# Editing a minibinder against a Poales thioesterase domain

The target was a thioesterase domain-containing protein from the plant order Poales, and its sequence may represent one domain of that protein.

Target sequence: MAAGNDDCCSSKRTKPPPPPPPPPAGKDEDEGEGEGTVAADKALHALGFEFTRIDAREVAGRLPVTDTCCQPFGVLNGGVSALVAESTASVGAYMASGYRRVAGVQLSVNHLRPARLGDVVRAQAAPVQLGRSIQVWEVQIWRADPSTEECKDLVSTARVTMLIKNPSTPEEMSTHEASIKKYAKL

Starting 64-residue minibinder: SDMDSFSLFVRLIVRPARENIRRLKREGGDPEDIEALRQIIRDFKREERKWNREHGLPDTDDDE

The predicted pose of the binder on its target:
Amino acid sequence: MAAGNDDCCSSKRTKPPPPPPPPPAGKDEDEGEGEGTVAADKALHALGFEFTRIDAREVAGRLPVTDTCCQPFGVLNGGVSALVAESTASVGAYMASGYRRVAGVQLSVNHLRPARLGDVVRAQAAPVQLGRSIQVWEVQIWRADPSTEECKDLVSTARVTMLIKNPSTPEEMSTHEASIKKYAKL
Amino acid sequence: SDMDSFSLFVRLIVRPARENIRRLKREGGDPEDIEALRQIIRDFKREERKWNREHGLPDTDDDE
């Protein structure tokens, strides 16, 4: 149901063009390639989360609030909400970096209103800052009508800081401090 | 219901890689970048197959 009220799950209306693809991130190291992102996504899918949109400027999905997702007494577990926020932001950062490996370095979540057993929540992740090594994403989680999917109440908001892991070169390894100084000026 | 949510995730995440491969071919892009994107697609399809085996789901080898 699109009643013209757009401040719910569709707060990101504009889509800039995707960035050009950078070199793949995970080629140089062999370990953990995709594991952090894929492993978190597998747990999320086991909880019933369904991605509905994935691109470099927006990641969205929905989660039926089932008993497995809840704390006692039928309230959506705040840890599940935190997992949703970090996972959607991680996928977004992965896409925005051109499929480079990413790592979450900070997650802040404010739980504003409960969601309950039988609700559906919708998540929308959008970038706040897209640096070459550091990205910041915001994630909003809304309670939606399970039959119409109209977003009703803001359940949680989050900020997620992602580190983008660049390919290792001898020069880039020795200039790790220079990279940090560059992003500190941003 | 015909498509598991993990298979949908895989479809969504690899679609831009396929689009980028087509763009790079048209623009004469670096063959190394094209092959890296192809490897990414293969990796996600491999993870989808593992997921399907672990959850008793049929293979969905033919995506769109």

The starting site comprised a target helix bearing V38, D41, K42 and H45, a strand from E50 to I54, and a patch formed by Y94, M95 and Y99. The binder's first helix reached all of these regions, while its second met V38, K42, Y94 and Y99.

All structures were computed, so every binding effect is a prediction rather than a measurement. Each variant was built on and compared with the best design so far, called the template. All edits were in the binder.

## P16R

P16, in the first helix, rested on target M95. With arginine there, the variant was predicted to bind about as well as the template and was not kept. R16 formed a salt bridge with target D55, but the binder shifted and I13 lost contact with target M95 and Y99. The gain and losses may have cancelled.

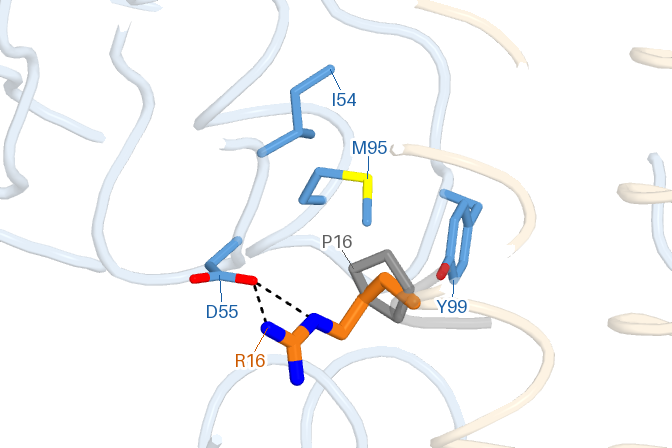
P16R near target I54, D55, M95 and Y99, with the old binder laid onto the new pose (old side chain gray, new one orange, target residues blue). In every panel, a dashed line is a polar contact in that particular model; the text goes by what most predictions agree on, which may be fewer bonds.

## F9Y + L12Y

F9 lay against target D41, H45, F51 and I54, and L12 against target F51, T52 and I54. Predicted binding was far worse with both tyrosines, and no reliable pose emerged. Added bulk and hydroxyl groups may have suited this largely nonpolar surface poorly, although neither edit was tested alone.

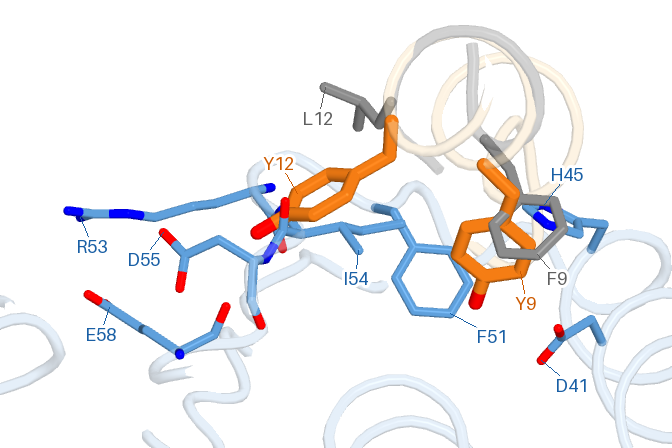
F9Y + L12Y laid onto the template's pose, near target H45, F51 and I54.

## L12Y + E47I

The same edit at the strand-facing L12 was paired with replacement of E47, a second-helix residue that touched target V38 and formed a salt bridge with target K42. This variant was also predicted to bind far worse, and its placement was uncertain. The shared L12Y was a likely cause, but isoleucine also removed the charge that had paired with K42.

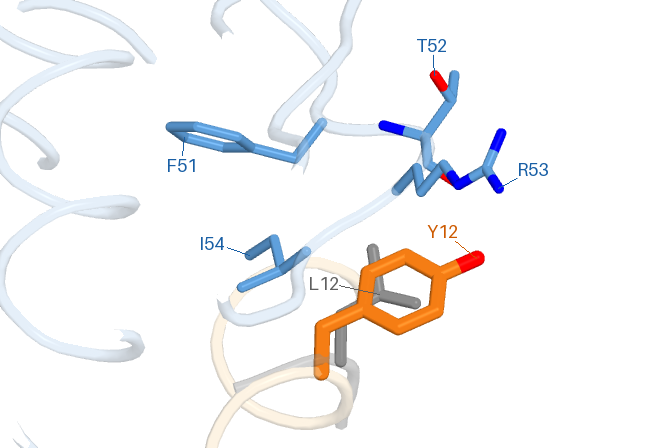
L12Y laid onto the template's pose, beside target F51, T52, R53 and I54.

## D33F

D33, in the second helix, had no consistent target contact. Phenylalanine there was predicted to make binding far worse. F33 only grazed target H176, the binder moved, and I13 left target M95. The position may favor a small polar residue, though these contacts did not explain so large an effect.

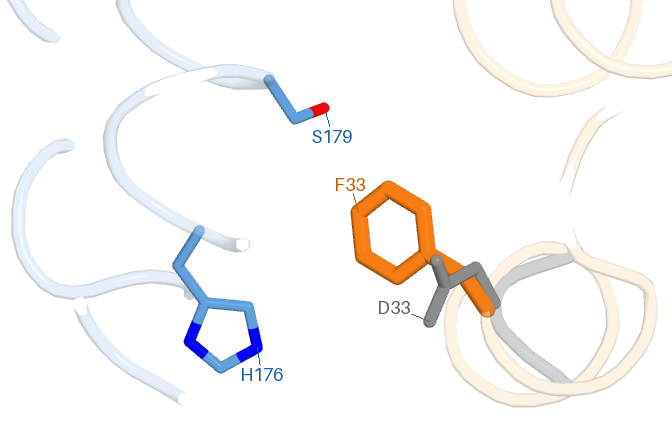
D33F near target H176 and S179, with the old binder laid onto the new pose.

## R23W

R23, late in the first helix, also lacked a regular partner. Tryptophan left predicted binding essentially unchanged and was not adopted. In a shifted pose, W23 reached target P20, S179 and Y183, so additional contact alone did not ensure a benefit.

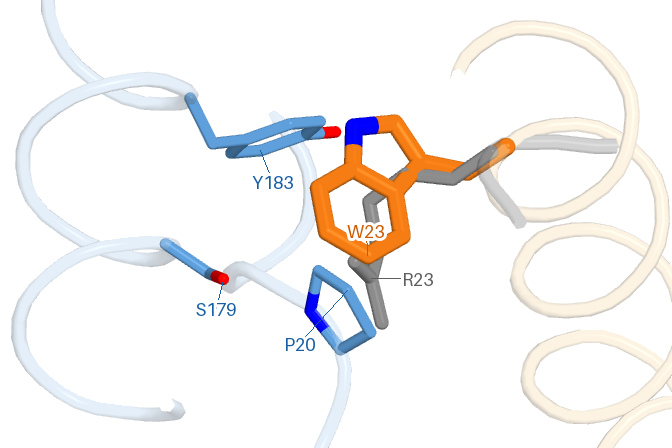
R23W near target P20, S179 and Y183, with the old binder laid onto the new pose.

## L8K + L12M

L8 leaned on target E50, and L12 covered target F51, T52 and I54. The variant was predicted to bind better and became the template. K8 formed a salt bridge with E50, while M12 kept the leucine's partners and added target R53. The pose shifted, separating I13 from target Y94. Charge pairing and a flexible, nonpolar fit along the strand could both have helped.

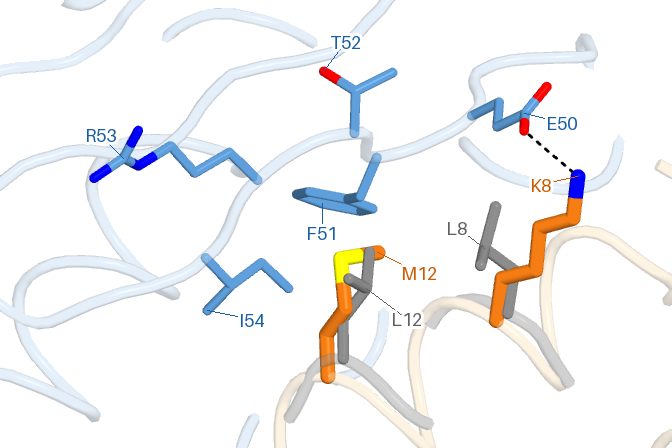
L8K + L12M beside target E50, F51, T52, R53 and I54.

## F6Y + N20A + L24A

In the template, F6 touched target A40 and H45, whereas N20 and L24, farther along the first helix, had no stable partners. Together the edits were predicted to improve binding, and all were carried forward.

Y6 lay against target K42 and H45. As the binder repositioned, A20 met target Y183 and A184, A24 met Y183, and R23 hydrogen-bonded to the Y183 backbone. I13 regained target Y94, though L37 lost target Y99. The small alanines plausibly let the target's C-terminal helix approach, but their contribution could not be separated from that of Y6.

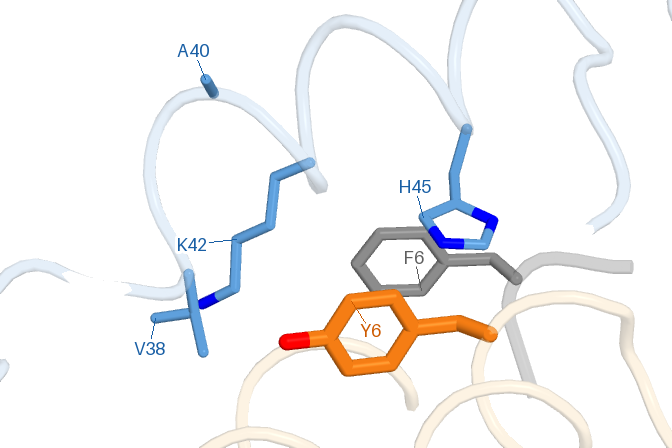
F6Y beside target V38, A40, K42 and H45.

## P16R on the updated template

P16 now touched both M95 and Y99 of the target. This time the arginine variant was predicted to bind worse. R16 again paired with target D55 and added a hydrogen bond to the target I54 backbone, but I13 lost target Y94, M95 and its backbone hydrogen bond to Y99. Arginine thus disturbed I13 on both templates, perhaps at greater cost in this pose.

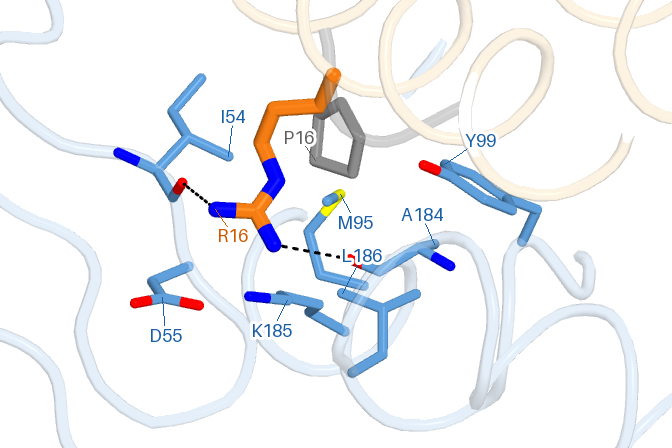
P16R near target I54, D55, M95 and Y99.

## Y6L + G29W

Y6 contacted target K42 and H45, and G29, in the loop between the helices, brushed target Y183. The pair was predicted to bind far worse. L6 retained only H45, and W29 lay against target S179 and Y183 while A24 lost Y183. Loss of the aromatic ring at position 6, crowding at the loop, or both may have been responsible.

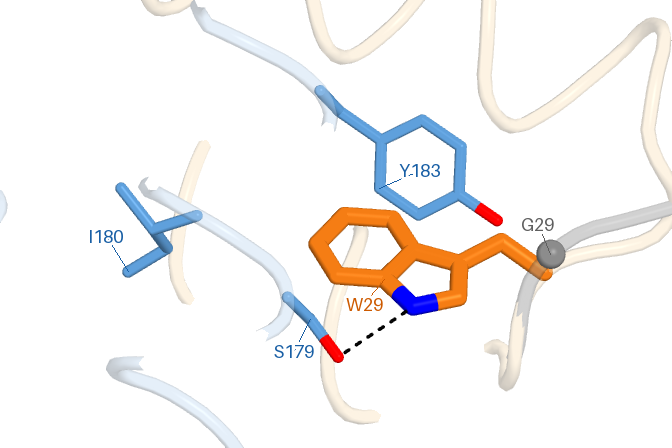
G29W beside target S179, I180 and Y183.

## A36F

A36, in the second helix, touched target H176. The phenylalanine variant was predicted to bind better and replaced the template. F36 contacted target Y99 and I180, and L37 recovered Y99, although F9 lost target H45 and I13 lost target M95. The ring probably filled nonpolar space between the target's Y99 loop and C-terminal helix that alanine could not span.

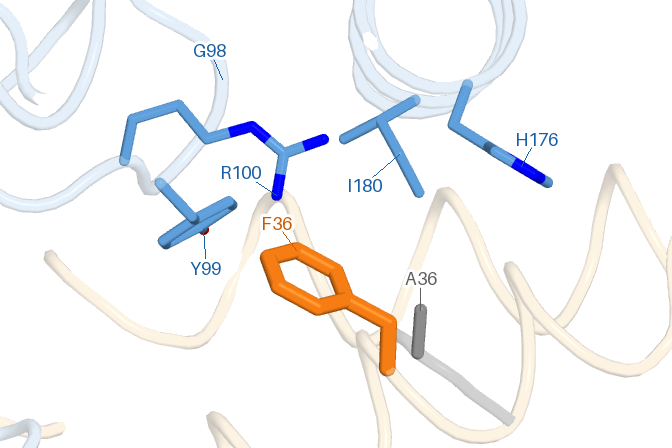
A36F near target G98, Y99, R100, H176 and I180.

## G29M

G29 still made only glancing contact with target Y183. Methionine made no appreciable difference to predicted binding, so glycine stayed. M29 settled against Y183, but A24 lost that contact, as it had in the G29W variant, and D33 lost a hydrogen bond to target S179. The larger residue appeared to trade one contact for another.

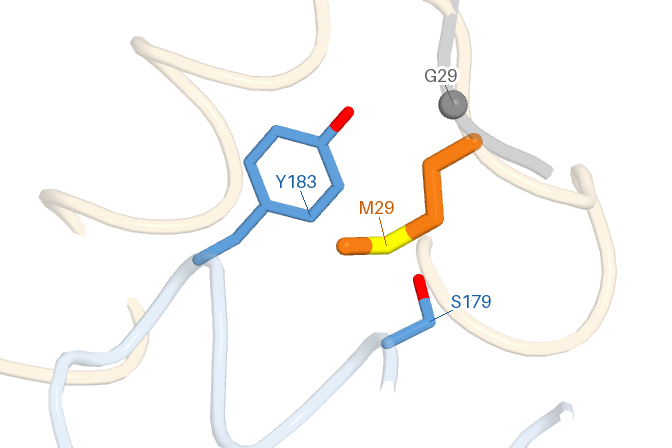
G29M beside target S179 and Y183.

## D4H + S5T + A17V

D4 skimmed target H45, S5 hydrogen-bonded to H45 and touched target E50, and A17 met target Y99 through packing and a backbone hydrogen bond. The variant was predicted to bind comparably and was set aside. H4 had no lasting partner, T5 kept only E50, and V17 stayed against Y99. Lost hydrogen bonds may have been offset by a new one from K8 to the target F51 backbone.

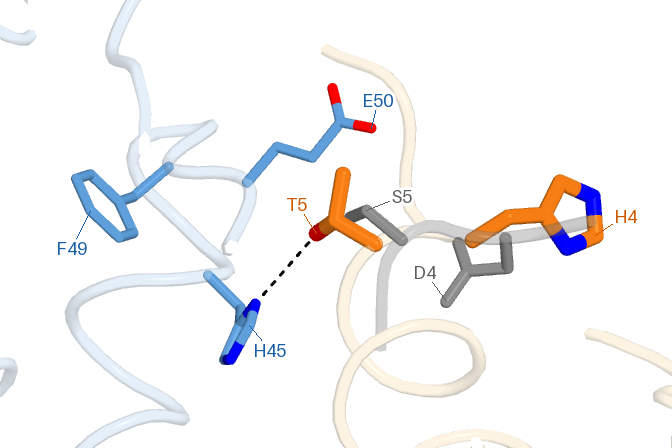
D4H + S5T near target H45, F49 and E50.

## R46E

R46, in the second helix, did not consistently reach the target. Reversing its charge left predicted binding about the same, and the template stood. E46 likewise found no partner, which probably explained the tolerance.

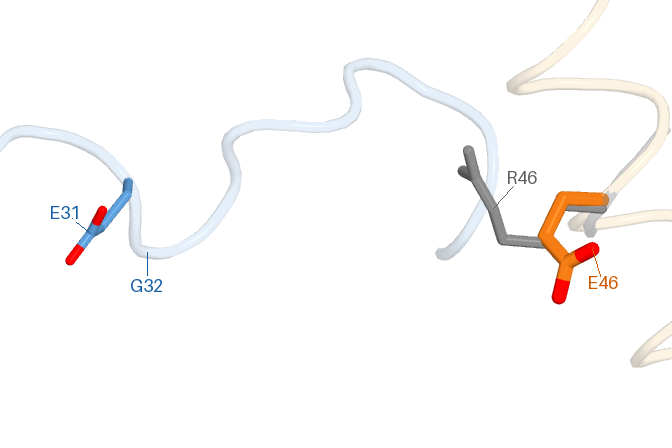
R46E shown with target E31 and G32.

## D33E

By now D33 hydrogen-bonded to target H176 and S179 and nestled against H176 and I180. The glutamate variant was predicted to bind worse. E33 kept only the bond to S179, while A20 lost target A184 and R23 lost target Y183. With charge unchanged, the extra methylene likely spoiled the close fit to this helix.

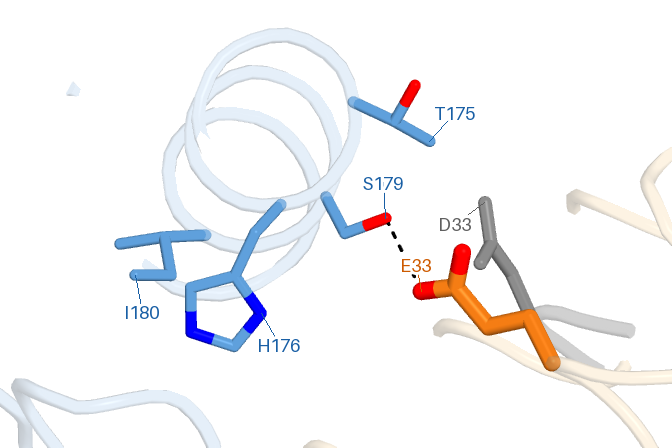
D33E beside target T175, H176, S179 and I180.

## E32D + F44L + E47D

E32 lightly touched target H176, and F44 rested on target V38 and Y94. E47 formed its salt bridge with target K42 while lying close to the like-charged target E35. Shortening all of them was predicted to make binding far worse. D32 lost steady contact, L44 scarcely reached V38, and D47 touched K42 without a salt bridge. The pose shifted, loosening M12 and I13 from the target strand. The second helix probably needed the reach of F44, E47 or both.

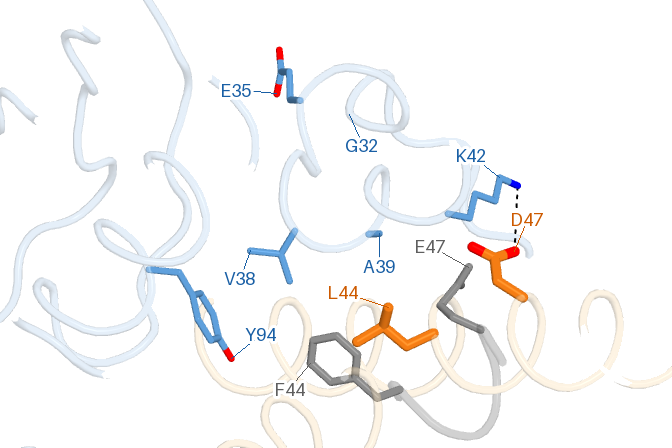
F44L + E47D near target E35, V38, K42 and Y94.

## Overall best design

The best design carried F6Y + L8K + L12M + N20A + L24A + A36F. It was predicted to bind far better than the starting design, with a confidently modeled interface.

Final sequence: SDMDSYSKFVRMIVRPAREAIRRAKREGGDPEDIEFLRQIIRDFKREERKWNREHGLPDTDDDE

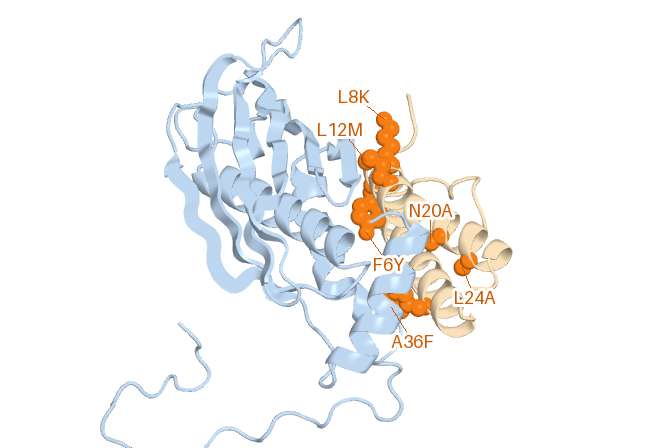
The final complex, with the target pale blue, the binder pale orange and side chains that differ from the start as orange spheres.

## What the predictions favored for this target

The predictions favored nonpolar binder residues F9, M12 and I13 along the target strand, with a positive K8 opposite target E50. Aromatic Y6, F44 and W51 lined the target helix from V38 to A46, and E47 supplied a negative charge long enough to pair with target K42.

At the target's C-terminal helix, the favored arrangement placed small residues at binder positions 20 and 24 against Y183, and a short hydrogen-bonding aspartate at 33 beside H176 and S179. An aromatic ring at 36 linked target Y99 and I180. Among the retained edits, only A36F was tested alone.

The predictions argued against lengthening D33 or placing arginine at 16. They also disfavored the combinations that put tyrosine at 12, paired leucine at 6 with tryptophan at 29, or shortened residues 44 and 47. Larger side chains tried alone at 23 and 29 added contact without a predicted gain in binding.